# Shaping an antibody against a bacterial fibrillin

Our target is a fibrillin from Sphingomonadales bacteria, possibly just one domain of the protein.

Here is its sequence: MADVAALKVELISVASQTDNGFEAGGAAVDRIKVLSAALESANPTPDPAQQAEMLRGRWQLLYSSFGLERETTLARLSFNVLPKIGVRVNSVWQEVQPERALYDNIVECEEGPVIVEGRYAAQSGSRLGVEFYRAFSVLGMDHYDGAIDNGKIPSLHSDVTFLDRDFRLNRGGFGNLYVLQLIDRSPSVWSRDL

The site is a set of strands and adjoining loops. It offers acidic side chains at Glu108, Glu110, Glu111, Asp142 and Asp145, and hydrophobic surface at Pro113, Val138, Met141 and Trp190.

We start from this antibody Fv: VH: EVQLLESGGGLVQPGGSLRLSCAASGFDFVNYLMAWVRQAPGKGLEWVSRIGIFTDKKHYADSVKGRFTISRDNSKNTLYLQMNSLRAEDTAVYYCAGFGYVVVKKKGKKKKILVGHWGQGTLVTVSS VL: DIQMTQSPSSLSASVGDRVTITCRASQSVYNYLAWYQQKPGKAPKLLIYKTSILQTGVPSRFSGSGSGTEFSLTISGLQPDDFATYYCQQFFSKKWTFGQGTKVEIK

A model of the two together, with the target as the first chain:
């Protein structure tokens, strides 16, 4: 029987050394694949997408296997509703608030944050359907915001493949892996009324 | 040498108009957010208006909305404030300010920092 | 509009003292708060950006802290050059607002 605690500790250690995946060499990538698969096969939480209280909180992204760029733009981070202004990504975290169906991605950039506001619903025991509707950023002293037209972007999903009280693995489209660690269960410091 | 030089202030009667200019040099004006901030005699700072890098992004304090128009000419490195329907309470020193990023070396590595540049102001007096 | 309220309105302190100026916002401005120093007859100078980031050339005796609705500017070891009026300013909203100012006088 796999030692879930030991596998989790090792995955957190390896993932944390990749700087969100930006600095992941081939050996780290291979090890993360092995560790995540082992954890997913030993998931302690049945129907993880339906576990509202375990999903609640602010979650630090440790590793993303695809789609995260170190140098990018507000436009690319926001489904093209914000201007094409260059930014450098430092870290990403996510807020989940089940009673409000809130599912926000917060991209911390050197120039300032980019907040992509969304909502979610459990579509199955493991699948979260996700719909983003607004993005905003405060860069320098300036404010940018835009409404995301849900009819103009594909439906998104995120499968919760491992969940315990302070750690989760998610898989998005094309099997992209996201490794997330709980920061805390406090409410967001970001206003949704910007 | 960074410089912001305001001009166009003076004495004007209530209901009158003035156009303030702010000539910028020594920094990458086109990539700076520009603002007007005023200070009535003996009073604190009051934000008046700002214009972003994209010239269609303009914002105004409620006290001046509809009467004042901010604009910029990036080819001349100049910020403007058109002030119409002036009132006695518009009497103030008007400061031009600019905010943007510069790259500096700190402890042997390059880093983007936010800086703010201010002019010395131009006095507008609205009096009968 | 987001109202910014500074406390105290003025203070007198001796060289070497630790002084603290507070700024309260009428609603959360998160960490989108700046501090300015203004000396008599001069333009304001940006002192601190985003609550706690000191501007180039600002002495390390200046520090900023807080979040949400409560913010502080602290001067540790007050110097004669610190005689000035200090303003907080929120830039969370599209409409910027300043606090009313705090005048710091050296005894």
């Amino acid at each position: 029987m796999a030692d879930v605690a030991a596998l989790k500790v090792e995955l957190i250690s390896v993932a944390s050394q990749t700087d969100n995946g930006f600095e992941a060499g081939g050996a780290a990538v291979d090890r993360i694949k092995v560790l995540s698969a082992a954890l997913e096969s030993a998931n302690p939480t049945p129907d993880p997408a339906q576990q509202a209280e375990m999903l609640r909180g602010r979650w630090q992204l440790l590793y993303s296997s695809f789609g995260l760029e170190r140098e990018t733009t507000l436009a690319r981070l926001s489904f093209n509703v914000l201007p094409k202004i260059g930014v450098r990504v430092n870290s990403v975290w996510q807020e989940v608030q089940p009673e409000r169906a809130l599912y926000d991605n917060i991209v911390e950039c050197e120039e300032g944050p980019v907040i992509v506001e969304g909502r979610y619903a459990a579509q199955s025991g493991s699948r979260l359907g996700v719909e983003f509707y607004r993005a905003f950023s405060v860069l320098g002293m300036d404010h940018y915001d835009g409404a995301i037209d849900n009819g103009k972007i594909p439906s998104l999903h995120s499968d919760v493949t491992f969940l315990d009280r302070d750690f989760r693995l998610n898989r998005g489209g094309f099997g992209n892996l996201y490794v997330l660690q709980l920061i805390d269960r406090s409410p967001s410091v970001w206003s949704r009324d910007l | 040498e960074v410089q912001l030089l305001e001009s166009g202030g003076g004495l004007v009667q209530p209901g009158g108009s003035l156009r303030l200019s702010c000539a910028a040099s020594g920094f990458d004006f086109v990539n700076y957010l520009m603002a007007w901030v005023r200070q009535a005699p003996g009073k604190g700072l009051e934000w008046v208006s700002r214009i972003g890098i994209f010239t269609d992004k303009k914002h105004y304090a409620d006290s001046v909305k509809g009467r004042f128009t901010i604009s910029r000419d990036n080819s001349k490195n100049t910020l403007y404030l058109q002030m119409n329907s002036l009132r006695a309470e518009d009497t103030a020193v008007y400061y031009c300010a600019g905010f943007g990023y510069v790259v500096v070396k700190k402890k042997g590595k390059k880093k983007k920092i936010l800086v703010g540049h201010w002019g010395q102001g131009t006095l507008v007096t609205v009096s009968s | 509009d987001i109202q910014m309220t500074q406390s105290p309105s003025s203070l007198s302190a001796s060289v070497g003292d630790r002084v603290t100026i507070t700024c309260r916002a009428s609603q959360s401005v998160y960490n989108y708060l700046a501090w300015y120093q203004q000396k008599p007859g001069k333009a304001p100078k940006l002192l601190i950006y985003k609550t706690s980031i000191l501007q180039t050339g600002v002495p390390s005796r200046f520090s900023g802290s807080g979040s949400g609705t409560e913010f502080s500017l602290t001067i540790s070891g007050l110097q004669p050059d610190d005689f000035a009026t200090y303003y907080c300013q929120q830039f969370f909203s599209k409409k910027w607002t300043f606090g009313q100012g705090t005048k710091v006088e050296i005894k």

I'll mark binder residues VH or VL, numbered sequentially along each chain; unmarked residues belong to the target. None of these binders has been made or tested, so every structure and outcome is a prediction. Each mutant builds on the current lead, initially this Fv.

## Mutant 1

We begin with VH Phe99Gln and VL Tyr49Ile. Both original rings rest against Met141, and the tyrosine also contacts Gly140, hydrogen-bonding to its backbone.

Here's my read on the pair: probably a loss in predicted affinity, so we keep the starting design. The mutant can't be placed reliably on the target. Removing aromatic cover from Met141 may be costly, but we can't separate the edits.

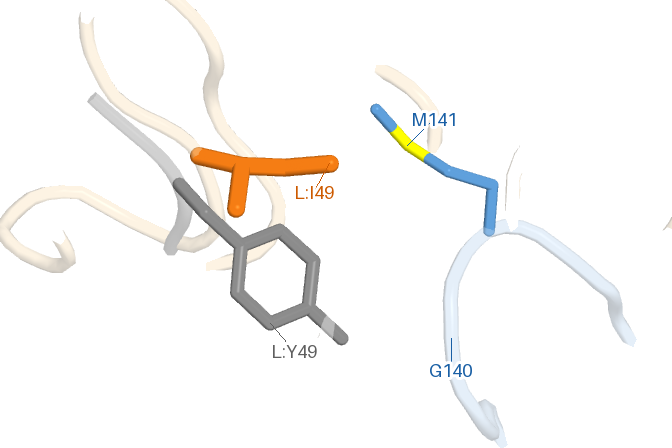
VL Tyr49Ile is laid onto the starting pose, with the old side chain gray, the new one orange, and target Gly140 and Met141 blue. Dashes in these pictures mark polar contacts in a single prediction; only those that persist from model to model count as bonds in the text.

## Mutant 2

VH Lys112Arg changes a CDR-H3 lysine that forms a salt bridge with Glu111.

The verdict is reduced predicted binding, and the lysine stays. Arginine keeps the bridge, so the local contacts don't explain this. Elsewhere, VL Tyr30 loses hydrogen bonds to the backbone of Val189 and Ser191, though that needn't be the cause.

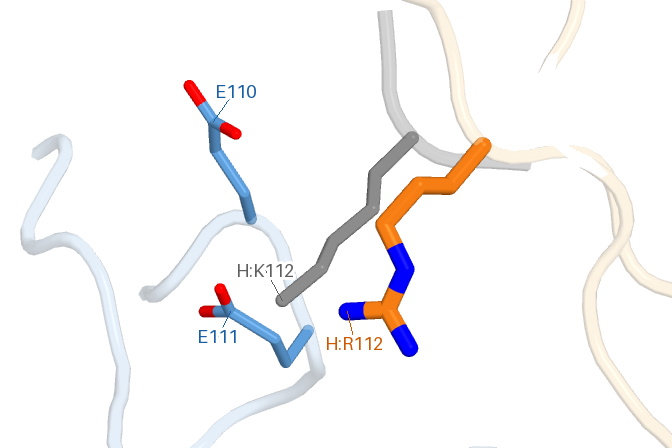
VH Lys112Arg appears beside Glu110 and Glu111.

## Mutant 3

In the same loop, consider VH Tyr101Leu. The tyrosine lies against Glu111 and Gly140 and hydrogen-bonds to their backbones.

My note on this one: the edit is expected to make the Fv bind better, and this becomes the current lead. Leucine gives up those bonds but keeps the packing and adds Leu139. Nonpolar fit may matter more here than hydrogen bonding.

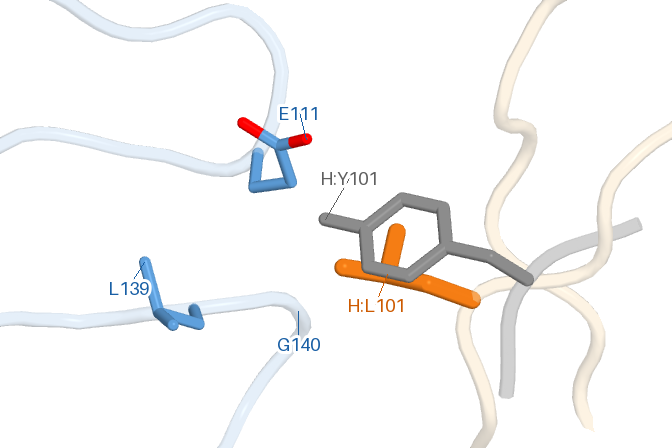
VH Tyr101Leu is shown with Glu111, Leu139 and Gly140.

## Mutant 4

Now take VL Tyr30Phe with VL Trp96Ala. The CDR-L1 tyrosine leans on Trp190, and the CDR-L3 tryptophan on Met141.

My read is probably no real difference in modelled affinity, so neither edit is kept. Phenylalanine still meets Trp190, while alanine makes no lasting contact. Perhaps the other residues around Met141 cover it well enough.

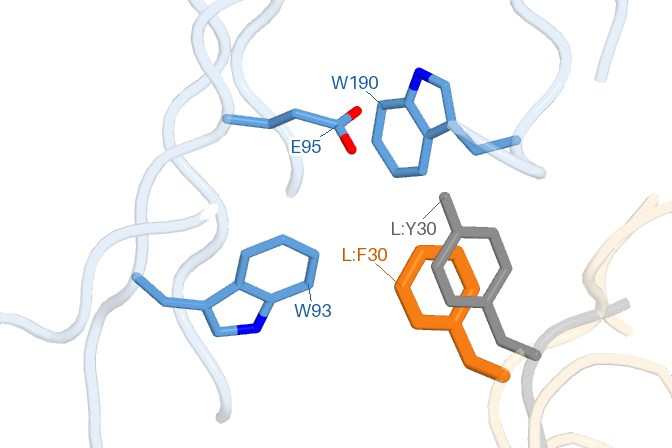
VL Tyr30Phe is drawn with target Trp93, Glu95 and Trp190.

## Mutant 5

VH Leu33Pro replaces a CDR-H1 leucine that sits against Asp142.

The computed verdict is essentially unchanged binding, and the current lead stands. Proline also touches Asp142, which suggests that this contact doesn't need leucine's length.

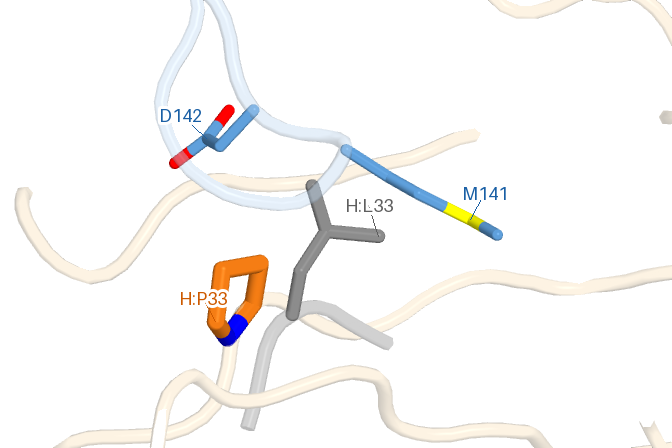
Here is VH Leu33Pro near Met141 and Asp142.

## Mutant 6

VL Gln27Asp alters a CDR-L1 glutamine that only grazes Leu194.

For our notes, the mutant is predicted to bind about the same, so we leave it behind. Aspartate hydrogen-bonds to Ser191 and its loop neighbours gain bonds too, while VL Tyr49 loses contact with Met141. New hydrogen bonds needn't add up to a net gain.

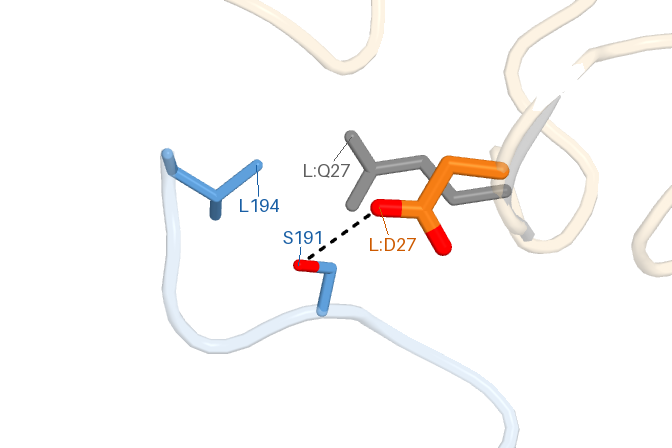
VL Gln27Asp appears with Ser191 and Leu194.

## Mutant 7

Here VH Leu101Asn comes with VL Lys94Tyr. The leucine covers Glu111, Leu139 and Gly140; the CDR-L3 lysine lies along His143 and forms a salt bridge with Asp145.

Here's my read: probably a large loss in predicted affinity, and we drop both. Asparagine merely brushes Gly140, and tyrosine keeps His143 but loses the bridge. Lost packing, lost charge pairing or both could be responsible.

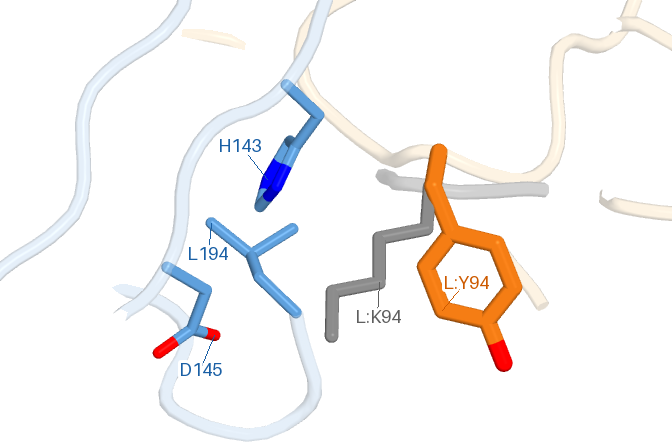
VL Lys94Tyr is shown with His143, Asp145 and Leu194.

## Mutant 8

Next are VH Phe54His and VL Lys50Arg. The CDR-H2 phenylalanine touches Pro83 and Ile85, while the CDR-L2 lysine has no consistent partner.

The verdict is improved predicted binding, and both edits enter the current lead. Histidine retains Ile85, and arginine forms a salt bridge with Glu108. VL Ser28 also gains a hydrogen bond to the Val189 backbone, and VL Tyr30 to Glu108. Arginine's reach into this acidic patch is a plausible reason, although neither edit is tried alone.

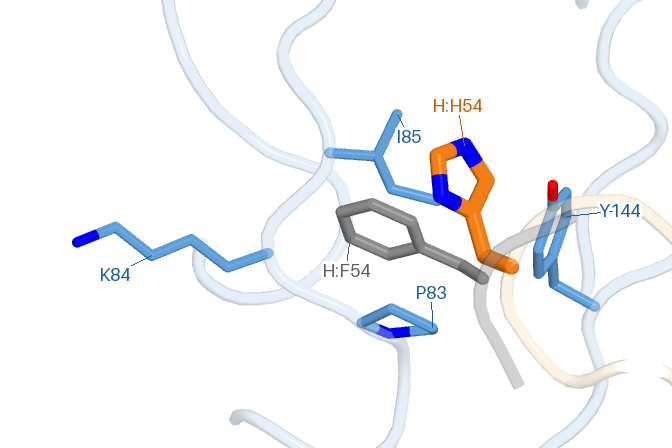
VH Phe54His is drawn with Pro83, Lys84, Ile85 and Tyr144.

## Mutant 9

VL Tyr30Ile and VL Phe92Leu each remove a ring. The tyrosine hydrogen-bonds to target Trp93 and Glu108 and contacts Trp93, Val189 and Trp190. The CDR-L3 phenylalanine meets Phe136 and Trp190, and its backbone bonds to His143.

I'd note this mutant as expected to bind much the same, so the current lead holds. Isoleucine keeps Val189 and Trp190 without the hydrogen bonds; leucine keeps the backbone bond and shifts to Leu194. Neither ring seems essential here.

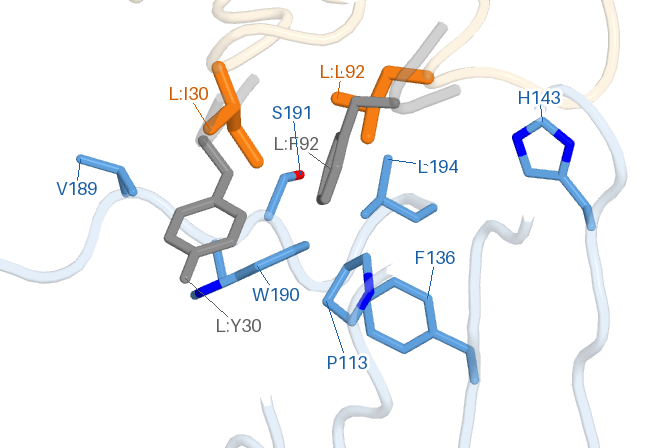
VL Phe92Leu and VL Tyr30Ile appear with residues including Phe136, His143, Val189, Trp190 and Leu194.

## Mutant 10

VL Phe92Arg puts a charge where that same ring meets Phe136 and Trp190.

My read is probably no real change in computed affinity, and we don't keep it. Arginine preserves the His143 bond, contacts Phe136 and Leu194, and hydrogen-bonds to the Ser191 backbone. It also approaches Arg134, where repulsion may offset any benefit.

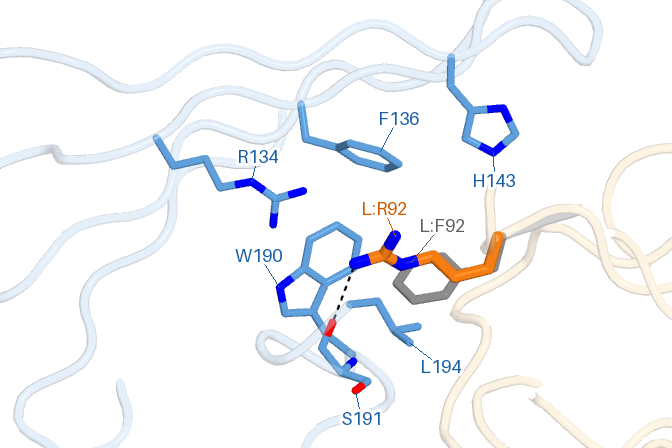
VL Phe92Arg is shown with Arg134, Phe136, His143, Trp190, Ser191 and Leu194.

## Mutant 11

Now pair VL Tyr32Leu with VL Phe92Ile. The CDR-L1 tyrosine rests on Pro113 and Val138, and the phenylalanine on Phe136 and Trp190.

The verdict is greatly improved predicted binding, and this becomes the current lead. Leucine keeps Pro113 and Val138; isoleucine meets Trp190 and Leu194 and retains the His143 bond. Nearby, VL Tyr30 settles onto Ile106 and Pro113, and VL Asn31 hydrogen-bonds to Glu108. Smaller side chains may let CDR-L1 sit closer, but the credit belongs to the pair.

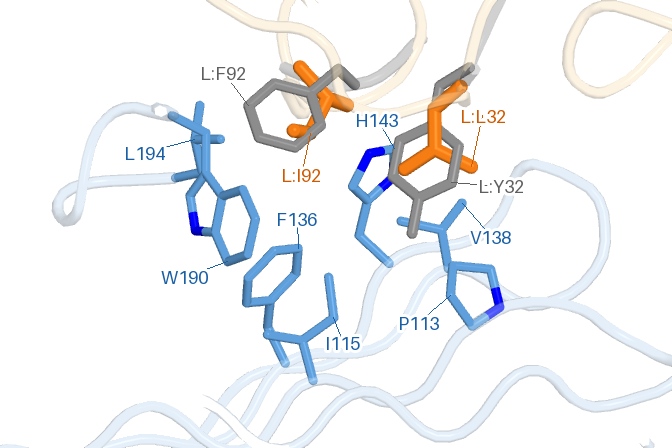
VL Phe92Ile and VL Tyr32Leu are drawn with residues including Pro113, Val138, His143, Trp190 and Leu194.

## Mutant 12

Consider VH Lys112Glu with VL Tyr30Gln. The lysine pairs with Glu111 and bonds through its backbone to Glu110. The tyrosine contacts Ile106 and Pro113 and hydrogen-bonds to Glu108.

My note here: these edits are predicted to make the Fv bind far worse, so both go. Glutamate now faces Glu111 with a like charge, and glutamine touches Trp190 instead of the tyrosine's partners. VL Asn31 also loses its Glu108 bond. I suspect repulsion, though lost CDR-L1 contacts may contribute.

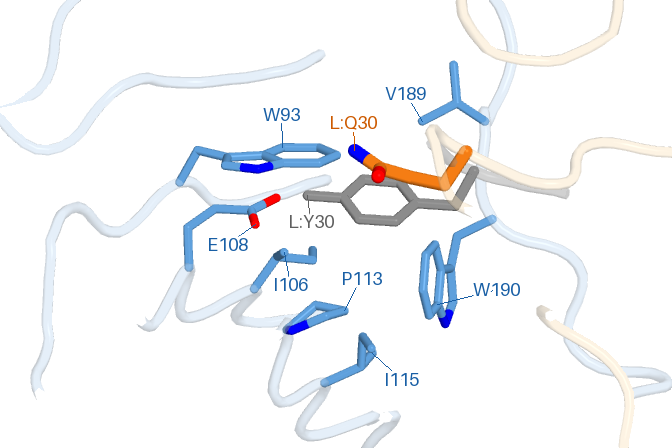
VL Tyr30Gln appears with residues including Ile106, Glu108, Pro113 and Trp190.

## Mutant 13

VH Leu114Ser comes with VL Ala34Tyr. The CDR-H3 leucine lies over Gly140 and Met141, while the CDR-L1 alanine scarcely reaches Met141.

My read is probably a loss in modelled affinity, and the current lead stays. Tyrosine now presses on Met141, but serine only skims Gly140, and packing against Ile85, Ile106 and His143 is reduced elsewhere. Serine may leave a gap, or the added ring may crowd the interface.

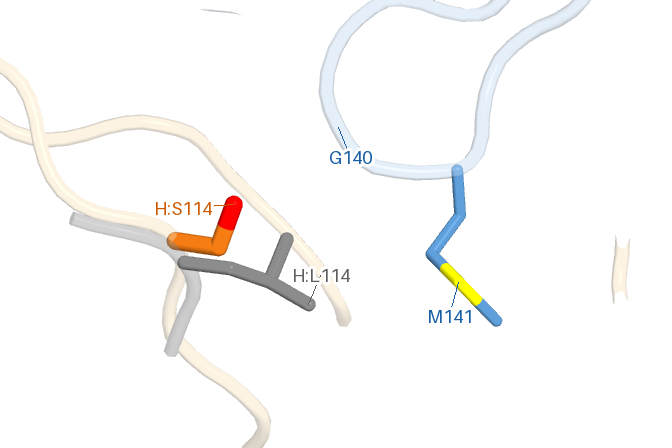
VH Leu114Ser is shown beside Gly140 and Met141.

## Mutant 14

Take VL Ser28Ile with VL Ile92Gly. The CDR-L1 serine contacts Val189 and Trp190, hydrogen-bonding to the Val189 backbone; the isoleucine meets Trp190 and Leu194.

The predicted verdict is essentially unchanged binding, so neither edit is carried forward. VL Ile28 loses the hydrogen bond but spans Val189, Trp190 and Ser191, while glycine keeps only the backbone bond to His143. Packing gained in one place may balance packing lost in the other.

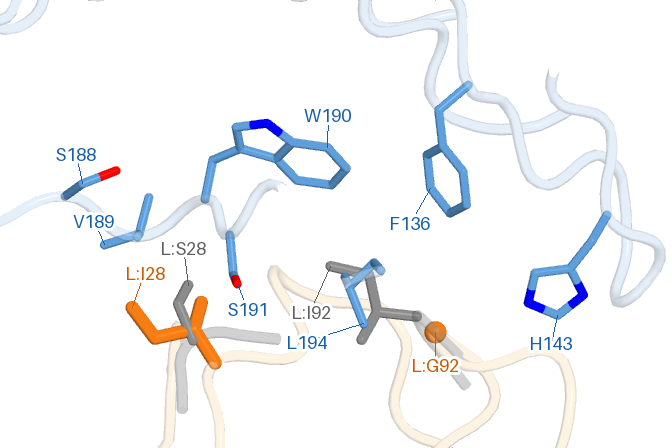
VL Ser28Ile and VL Ile92Gly are drawn with residues including His143, Val189, Trp190, Ser191 and Leu194.

## What this target wants

The best design is mutant 11, predicted to bind far better than the start. It carries VH Phe54His, VH Tyr101Leu, VL Tyr32Leu, VL Lys50Arg and VL Phe92Ile.

Here is its sequence: VH: EVQLLESGGGLVQPGGSLRLSCAASGFDFVNYLMAWVRQAPGKGLEWVSRIGIHTDKKHYADSVKGRFTISRDNSKNTLYLQMNSLRAEDTAVYYCAGFGLVVVKKKGKKKKILVGHWGQGTLVTVSS VL: DIQMTQSPSSLSASVGDRVTITCRASQSVYNLLAWYQQKPGKAPKLLIYRTSILQTGVPSRFSGSGSGTEFSLTISGLQPDDFATYYCQQFISKKWTFGQGTKVEIK

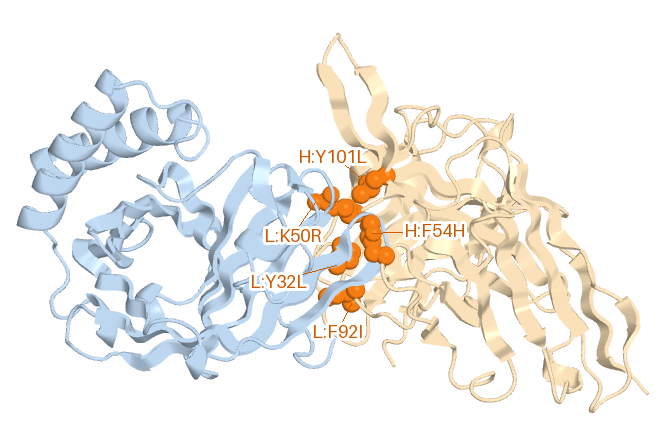
The final complex shows the target in pale blue and the binder in pale orange, with side chains that differ from the start as orange spheres.

First, the predictions favor hydrophobic cover over the loop from Leu139 to Met141, supplied by VH Phe99, VH Leu101, VH Leu114, VL Tyr49 and VL Phe91. Leucine at VH 101 is the only gain traced to a single edit.

Second, they favor positive charges facing the target's acids: VH Lys112 at Glu111, VL Arg50 at Glu108 and VL Lys94 at Asp145, alongside the unvaried VH Arg50 at Asp142. Charge isn't everything, since lysine does better than arginine at VH 112.

Third, they favor aliphatic side chains at VL 32 and VL 92 together, with VL Tyr30 and VL Asn31 bonding to Glu108. VL 92 itself looks tolerant, perhaps because its bond to His143 uses the backbone.

The warnings come mostly from paired edits, so hold them loosely. The predictions argue against putting an acid opposite Glu111, giving up the Asp145 salt bridge, or swapping the hydrophobic cover around Gly140 and Met141 for smaller polar side chains.